Designing a minibinder for a Chryseobacterium DUF4468 domain-containing protein

The binder covers a stretch of β-sheet and neighbouring loops on its target, a DUF4468 domain-containing protein from Chryseobacterium. This surface mixes aromatic and aliphatic side chains with polar and charged ones. The 66-residue binder meets it with a helix, its first strand and nearby loops.

Target sequence: MKHLFSLLVFLTGIFMTTAQTKEETITWLKEKLKAYGQNAVRATNVTLKSIDECNIVVNYTSSSKDKMGKIQNIRFQEILPTNIDRIVRSDESFPGHFVYREEAVVTTLVEDGYFINKSRTSSLRLNEESVSIPEVEKAIKHLATFCRKK

Starting binder: SLDDVRVKLIGVEATEEDGITTTTFTFEDEDGVEHTRSKERDAADEFLANEQAIDAFFDIKNEVAQ

Folding the sequences together gives this model.
């Protein structure tokens, strides 16, 4: 069934437009990126806000305790460009983090969009027990080929 | 409450010495007053940079809150 469907799409050629292939990659990544931040200790309520050919946008809650012991919860938005350099592998320190050649990862407040930080690395990591890091990296790099803002 | 305190990042400066990166974050509160915090990390641990920024953000909000 899958091989027959793939052959049909290949043979028709018309459905091999960049828009069709881009959408399949986005759909696949929406499922796999559920593993991003899945096992985070300092972040909760991690959600994929949006994904397109240029950016992955993730919202999450981080908490801190003030001097009086009261818990403060703040919503952050992390913008992860698709032009990643690599995702750290399981046999390295800090596996599952996204790495960039430039300071490209932007973190803002969800509430008002105020800028908090930019970094060469993602704040959270893929849970390597839930997804294949090499496959996710390949899919993100493939998605990036559709981005015209590079 | 810290939820009511609004601060805006207006400056980030990082320096490295002897394998230690010191990042200084400058925030401006609603009255225009500047607040700074410095965080140190091993220069090789780039993965901690955003966590430090978030920690500095919380530290400043806690300082400004009454």
């Amino acid at each position: 069934m899958k091989h027959l469907f793939s052959l049909l799409v290949f043979l028709t050629g018309i459905f091999m437009t960049t828009a069709q292939t881009k959408e399949e990659t986005i759909t696949w990544l929406k499922e796999k990126l559920k593993a991003y931040g899945q096992n985070a200790v300092r972040a909760t309520n991690v959600t994929l806000k949006s994904i397109d050919e240029c950016n992955i946008v993730v919202n999450y809650t981080s908490s801190s305790k003030d001097k009086m012991g009261k818990i403060q919860n703040i919503r952050f938005q992390e913008i992860l460009p698709t032009n990643i350099d690599r995702i750290v592998r399981s046999d390295e320190s800090f596996p599952g983090h996204f790495v960039y050649r430039e300071e490209a990862v932007v973190t803002t407040l969800v509430e008002d969009g105020y800028f908090i930080n930019k970094s060469r690395t993602s704040s959270l990591r893929l849970n390597e027990e839930s997804v294949s890091i090499p496959e996710v990296e390949k899919a993100i790099k493939h998605l990036a080929t559709f981005c015209r803002k590079k | 409450s810290l939820d009511d305190v609004r601060v805006k990042l207006i400056g980030v400066e990082a320096t490295e010495e002897d394998g230690i990166t010191t990042t200084t974050f400058t925030f401006e509160d609603e009255d225009g007053v500047e607040h700074t915090r410095s965080k140190e990390r091993d220069a090789a641990d780039e993965f901690l940079a955003n966590e430090q920024a978030i920690d500095a953000f919380f530290d400043i909000k806690n300082e400004v809150a009454q």

All structures and outcomes here are computed predictions, and none has been checked by experiment. Each trial alters the current lead, initially the starting binder, and is compared with it.

1. What do L9F, F25Y, T36S and F47Y do together? On the binder's strands, Leu9 rests against target Phe115 and Ile116, Phe25 grazes target Asn117, and Thr36 has no lasting contact. On its helix, Phe47 meets target Val88, Phe94, His97, Val99 and Thr121. Prediction: The set is expected to help, and it becomes the current lead. Phe9 and Tyr25 keep the same partners, Ser36 stays out of contact, and Tyr47 narrows to target Phe94 and His97. Aromatic pairing at 9 or a more polar ring at 47 may contribute, but neither is tested alone.

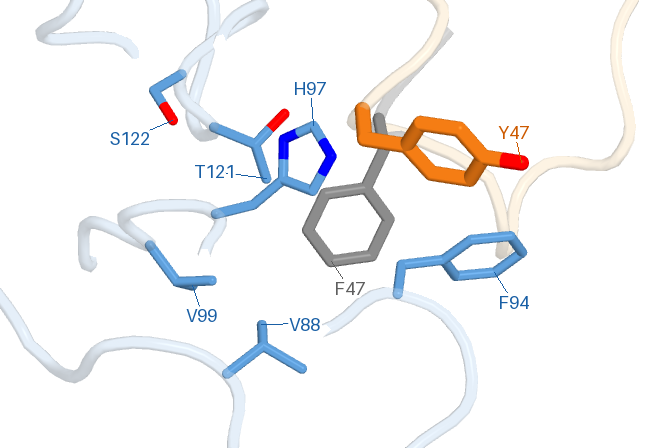
F47Y beside target Phe94 and His97, with the old side chain gray, the new one orange and target residues blue. Each close-up shows one of several predicted models, with close polar atoms joined by dashes; some don't hold up in repeat predictions, and the text doesn't count them.

2. How do F9W and E46P fare? Binder Phe9 touches target Phe115 and Ile116, while Glu46, on the helix, forms a salt bridge with target Arg120 and a backbone hydrogen bond to Thr121. Prediction: Predicted affinity is lower, so the current lead stays. Trp9 retains only target Phe115, and Pro46 loses both polar links, although binder Tyr47 gains contact with target Thr121. Proline has neither a charge nor a backbone NH, which may explain the cost.

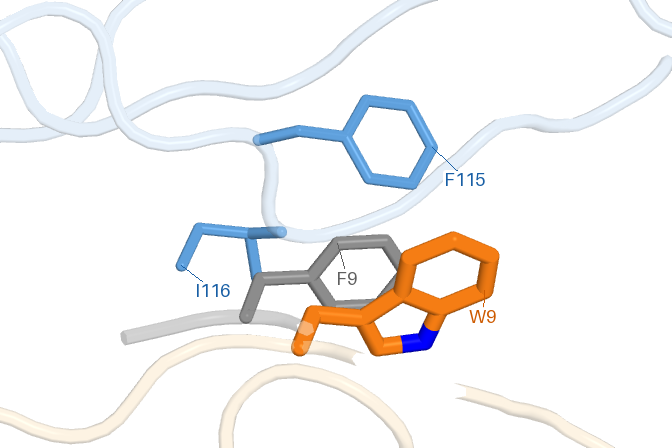
F9W with target Phe115 and Ile116.

3. What follows from the helix changes A49V, N50S and K61E? Ala49 brushes target Asn117 and Ser119, Asn50 hydrogen-bonds to target Thr107 and Ser123, and Lys61 lies against target Ile74. Prediction: They are predicted to be severely damaging and are dropped. The variant cannot be placed reliably, so its contacts are unknown. Serine may be too short to reach asparagine's partners.

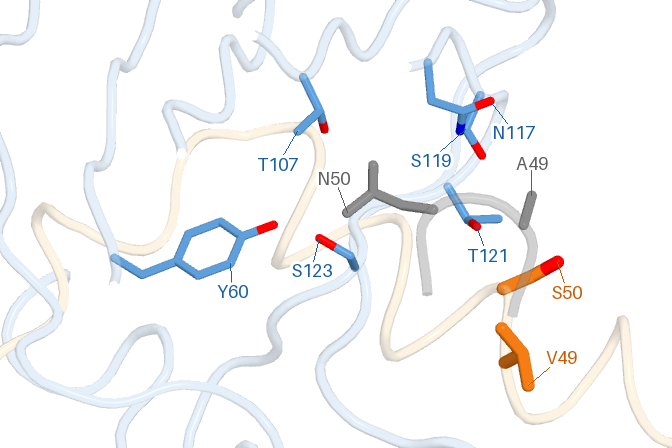
N50S and A49V, overlaid on the earlier pose, near target Thr107, Asn117 and Ser123.

4. What is the effect of I10V, V12A and S38A? All three sit on binder strands, without lasting target contact. Prediction: Predicted affinity is much higher, and all three enter the current lead. The smaller side chains also stay off the target, and binder Phe9 loses target Ile116. The contacts do not explain this gain.

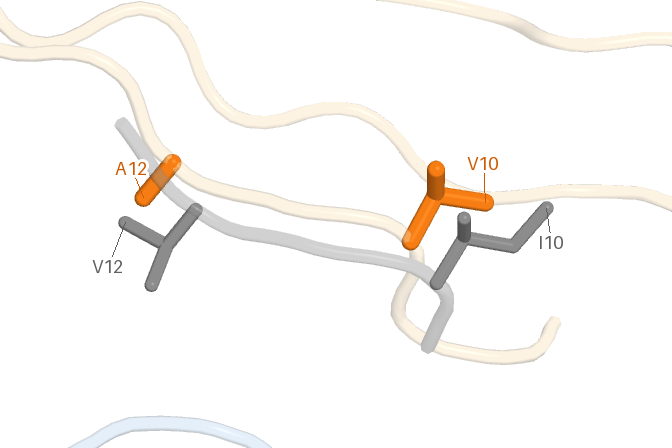
I10V and V12A, with no target residue near enough to draw.

5. How does the binder respond to L2D, E51Y, N62H and Q66E? In its loops, Leu2 currently has no stable partner and Gln66 touches target Lys67. On its helix, Glu51 pairs with target Arg42, while Asn62 touches target Asp66 and hydrogen-bonds to Gln72. Prediction: The set is expected to hurt greatly and is not kept. Asp2, Tyr51 and His62 hydrogen-bond to target Gln72, Ser123 and Ser64 respectively, and Glu66 forms a salt bridge with target Lys67. Losing the bridge to target Arg42 and placing Asp2 near the target's negative Asp66 may outweigh these additions.

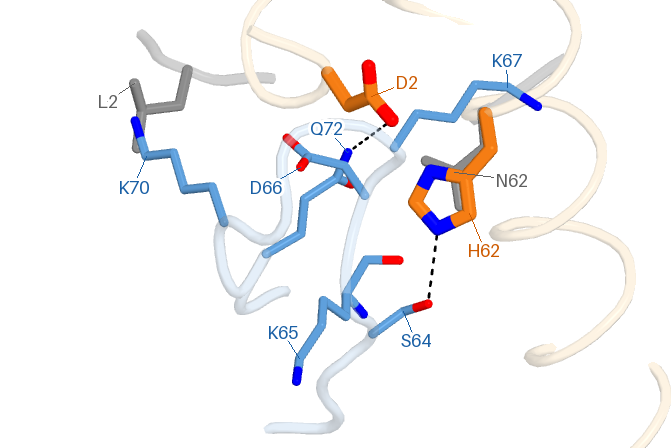
N62H and L2D near target Ser64, Asp66 and Gln72.

6. What happens with D3T, K8M, F9M and E51Y? Binder loop residue Asp3 grazes target Gln72, Lys8 and Phe9 lie against target Tyr114 and Phe115, and Glu51 pairs with target Arg42. Prediction: Predicted affinity is far lower, and the current lead stands. Thr3 loses contact, Met8 keeps its partner, and Met9 adds target Ile116. Tyr51 touches target Arg42 and bonds to the backbone of Ser123, while binder Asn50 stops packing against target Thr107. The missing charge at 51 is again a plausible cause.

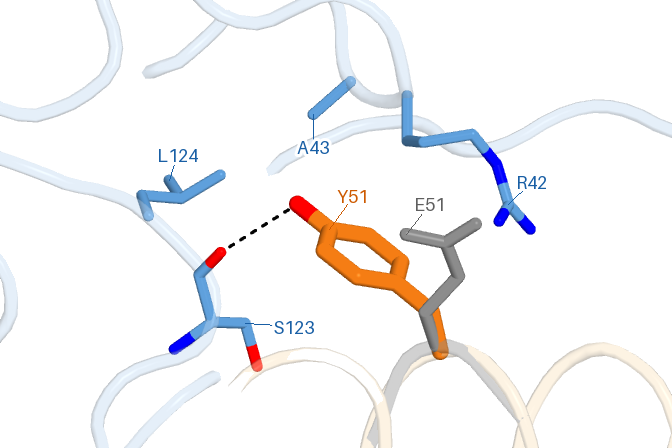
E51Y beside target Arg42 and Ser123.

7. Where do E51N and N62K leave the design? Glu51 supplies a salt bridge to target Arg42, and Asn62 meets target Asp66 and Gln72. Prediction: The pair is predicted to be highly damaging and is discarded. No dependable binding arrangement emerges. Both changes make the helix more positive, which may be unfavorable near target Arg42 and Lys67.

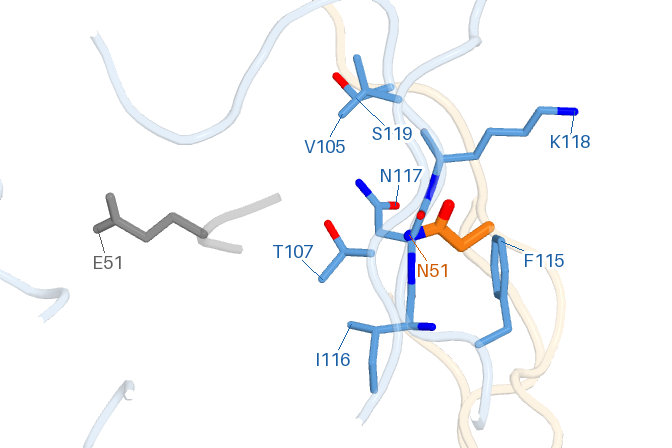
E51N overlaid on the earlier pose, with target residues including Thr107, Phe115 and Asn117.

8. What comes of R6S, A49F, E51M and F57I? Binder loop residue Arg6 pairs with target Glu111, Ala49 skims target Asn117 and Ser119, and Glu51 pairs with target Arg42. Phe57, on the helix, nestles among target Ile74, Phe76, Leu109 and Ile116. Prediction: These are expected to hurt badly, and none is retained. The binder's placement becomes uncertain. Removing two charged partners and a ring that covers a hydrophobic patch could each contribute.

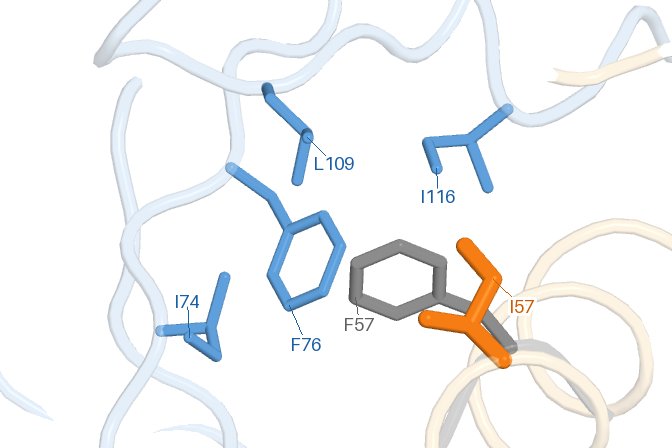
F57I overlaid on the earlier pose, among target Ile74, Phe76, Leu109 and Ile116.

9. How do F27M, E46I and Q66Y compare with the current lead? Phe27, on the binder's second strand, grazes target Ile116. Glu46 links to target Arg120 and Thr121, and Gln66 touches target Lys67. Prediction: Predicted affinity is much lower, so they are set aside. Tyr66 adds target Asp66 and Met68 as partners, but Met27 loses contact and Ile46 merely rests against target Thr121. Binder Asn50 also loses its bond to target Tyr60 and its packing against Thr107. Gains at the tail apparently cannot offset these losses.

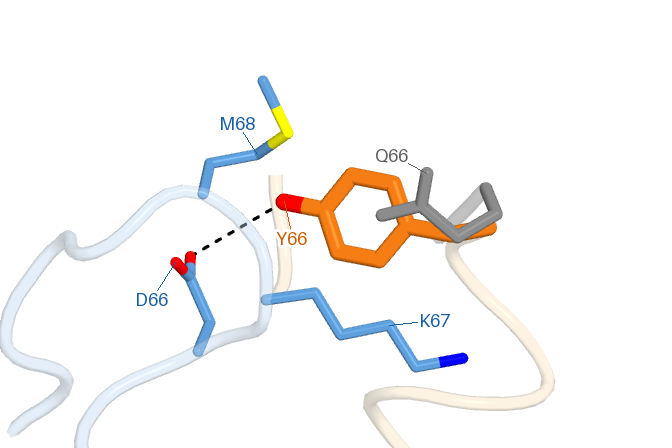
Q66Y with target Asp66, Lys67 and Met68.

10. What do L2V, E46D, E51I and F57Y bring? Leu2 has no stable partner, Glu46 and Glu51 pair with target Arg120 and Arg42, and Phe57 covers the hydrophobic patch. Prediction: The combination is predicted to be very damaging and is dropped. Val2 reaches target Asp66 and Gln72, but both salt bridges disappear and Tyr57 loses target Ile74. Aspartate preserves the charge at 46, so reach may matter there too.

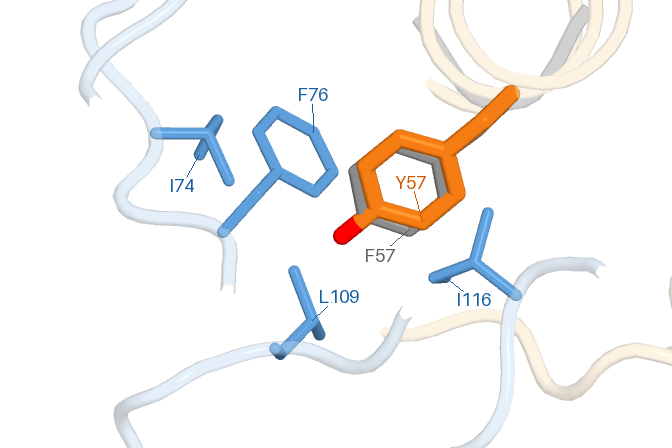
F57Y with target Ile74, Phe76, Leu109 and Ile116.

11. What results from K8A, F9P, Y47V and F57Y? Lys8 touches target Tyr114, Phe9 meets target Phe115, Tyr47 lies against target Phe94 and His97, and Phe57 occupies the hydrophobic patch. Prediction: They are expected to hurt substantially, leaving the current lead in place. Pro9 and Val47 still contact the target, but Ala8 does not, and Tyr57 loses target Ile74 and Phe76. A hydroxyl may suit that nonpolar patch poorly, and proline may distort the strand.

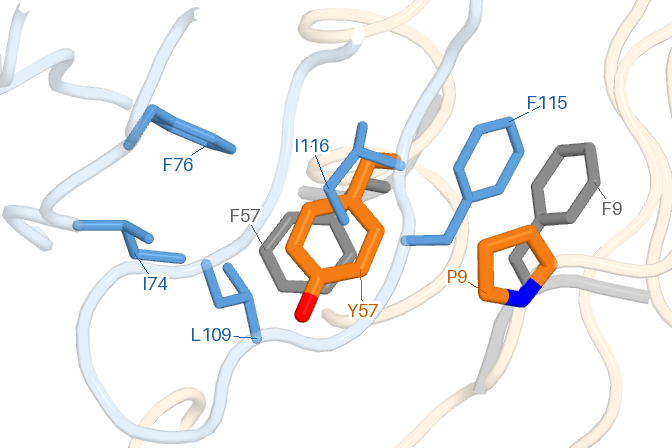
F57Y and F9P near target Ile74, Phe76, Phe115 and Ile116.

12. What about E46D, Y47E, F57Y and K61M? Glu46 links to target Arg120 and Thr121, Tyr47 meets target Phe94 and His97, Phe57 covers the hydrophobic patch, and Lys61 now brushes target Gln72. Prediction: Predicted affinity is sharply lower, and nothing carries forward. The modelled complex is too uncertain for contacts to be read. Disturbing a salt bridge and two aromatic sites together may loosen the helix from the target.

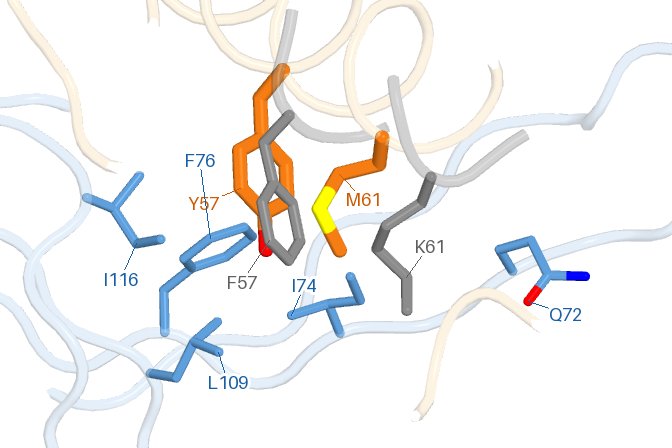
F57Y and K61M near target Gln72, Ile74 and Phe76.

13. How do L2P and Q52N fare? Neither Leu2, in the binder's opening loop, nor Gln52, on its helix, holds a lasting target contact. Prediction: The pair is predicted to be advantageous and joins the current lead. Pro2 settles against target Asp66 and Gln72, while Asn52 remains out of contact. Proline may steady the loop, although its share is not isolated, and valine reached the same partners in the unfavorable set of trial 10.

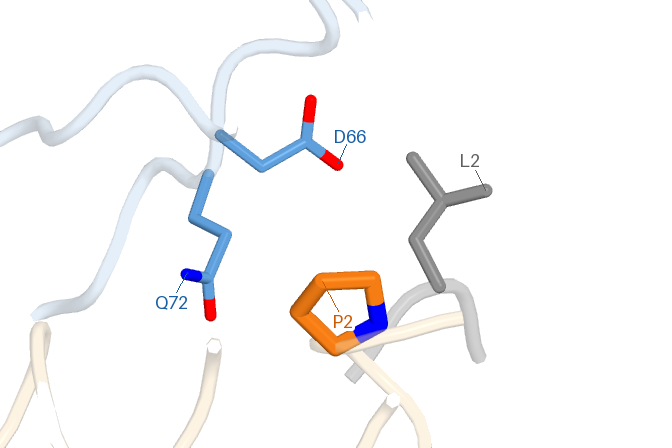
L2P beside target Asp66 and Gln72, with the old binder overlaid on the new pose.

14. What is the effect of F9L, V10I and Y47E? Phe9 touches target Phe115, and Val10 has no stable partner. Tyr47 meets target Phe94 and His97, with a backbone hydrogen bond to Thr121. Prediction: The set is expected to hurt and is not adopted. Leu9 gains target Ile116 and a backbone bond to target Phe115, while Glu47 keeps both ring partners but loses its backbone bond. Binder Asn50 trades its bonds to target Tyr60 and Thr107 for one to Asn117. That rearrangement, or the missing ring at 47, may be responsible.

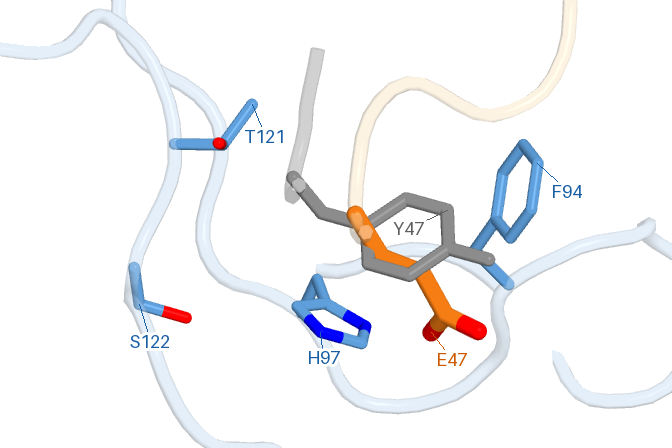
Y47E with target Phe94, His97 and Thr121.

15. What follows from the helix changes I54V and K61H? Ile54 rests on target Tyr60 and Phe76, and Lys61 skims target Gln72 and Ile74. Prediction: Predicted affinity is far lower, so both are discarded. His61 lies against target Ile74, but Val54 no longer reaches target Tyr60, and binder Asn50 loses its packing against target Thr107 and Ser123. The smaller valine may leave a gap in the interface.

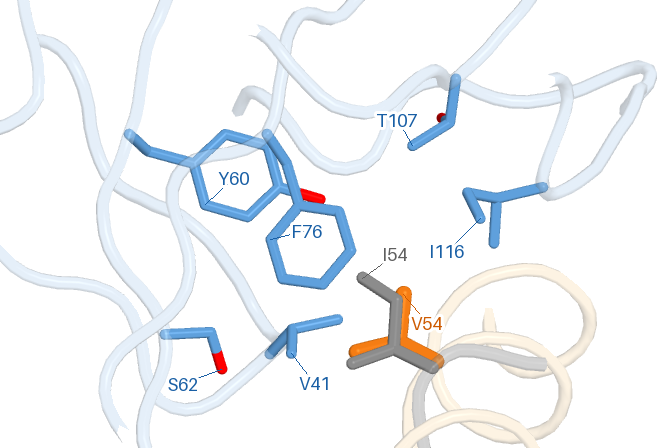
I54V beside target Tyr60 and Phe76.

16. How does the binder respond to R6Y, A53D, I54M and F58N? Arg6 now pairs with target Asp112. On the helix, Ala53 touches target Asn117, Ile54 meets target Tyr60 and Phe76, and Phe58 spans target Ser62 to Ser64, Gln72, Ile74 and Phe76. Prediction: The set is predicted to be severely damaging and is dropped. No reliable placement is found. Losing the broad ring at 58 or pressing a charge against the target at 53 could explain this.

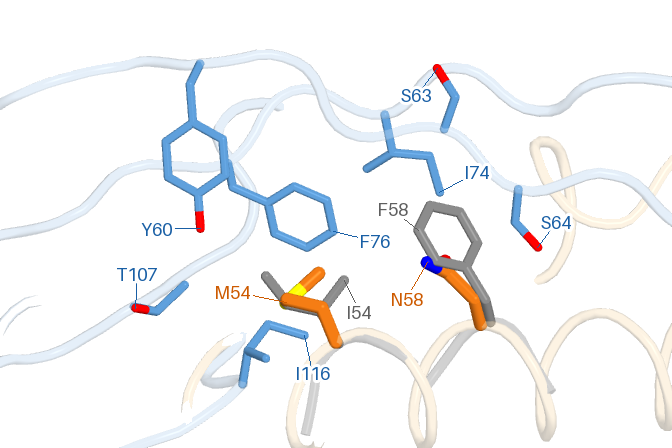
F58N and I54M overlaid on the earlier pose, near target Tyr60, Ile74 and Phe76.

17. What happens with K8Y, E46Q, A49L and A53L? Lys8 touches target Tyr114, Glu46 links to target Arg120 and Thr121, Ala49 brushes target Asn117 and Ser119, and Ala53 sits against target Asn117. Prediction: They are expected to hurt greatly, and the current lead stays. Where this variant would sit is unclear. The leucines may crowd a close approach between helix and target, and glutamine cannot form a salt bridge.

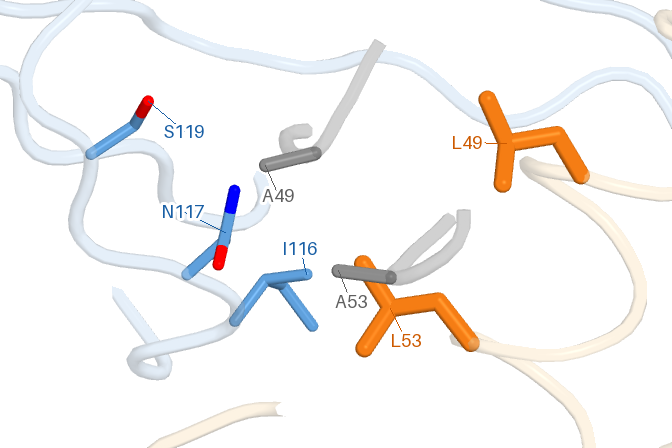
A53L and A49L near target Ile116, Asn117 and Ser119.

The best design overall comes from trial 13, with a predicted affinity much higher than the starting binder's and a confidently modelled interface. It carries L2P, L9F, I10V, V12A, F25Y, T36S, S38A, F47Y and Q52N.

Final binder: SPDDVRVKFVGAEATEEDGITTTTYTFEDEDGVEHSRAKERDAADEYLANENAIDAFFDIKNEVAQ

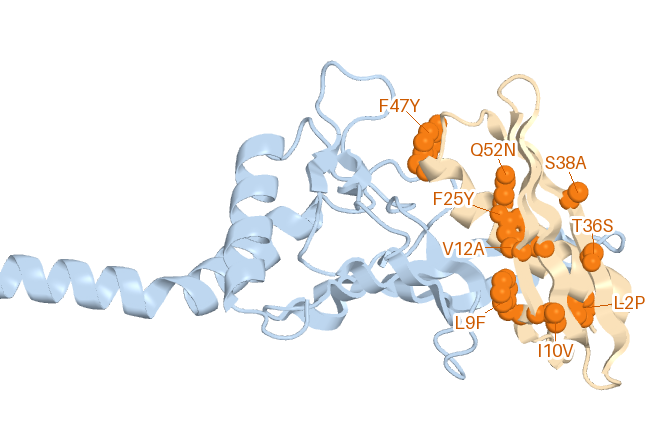
The final complex, with the target pale blue, the binder pale orange and side chains that differ from the start as orange spheres.

Every trial combines changes, so the preferences of individual positions are inferences. The predictions favor a helix with a hydrophobic face: Ile54 against target Tyr60 and Phe76, Phe57 on target Ile74, Phe76, Leu109 and Ile116, and Phe58 spreading toward target Ser62 to Ser64. They also favor aromatic rings at binder 47, by target Phe94 and His97, and at binder 9, by target Phe115.

Around that face, the predictions favor Asn50 for hydrogen bonds to target Tyr60, Thr107 and Ser123, Glu46 for target Arg120, and acidic side chains near target Arg42. Every set replacing binder Glu51 is expected to hurt greatly, although binder Asp55 supplies that salt bridge in the final model. Alanine appears to suit binder 49 and 53, while Pro2 and smaller residues at 10, 12 and 38 accompany predicted gains. The predictions argue against neutralizing or shortening the glutamates at 46 and 51, shrinking Asn50 or Ile54, adding polarity at 57 or 58, and putting bulk at 49 or 53.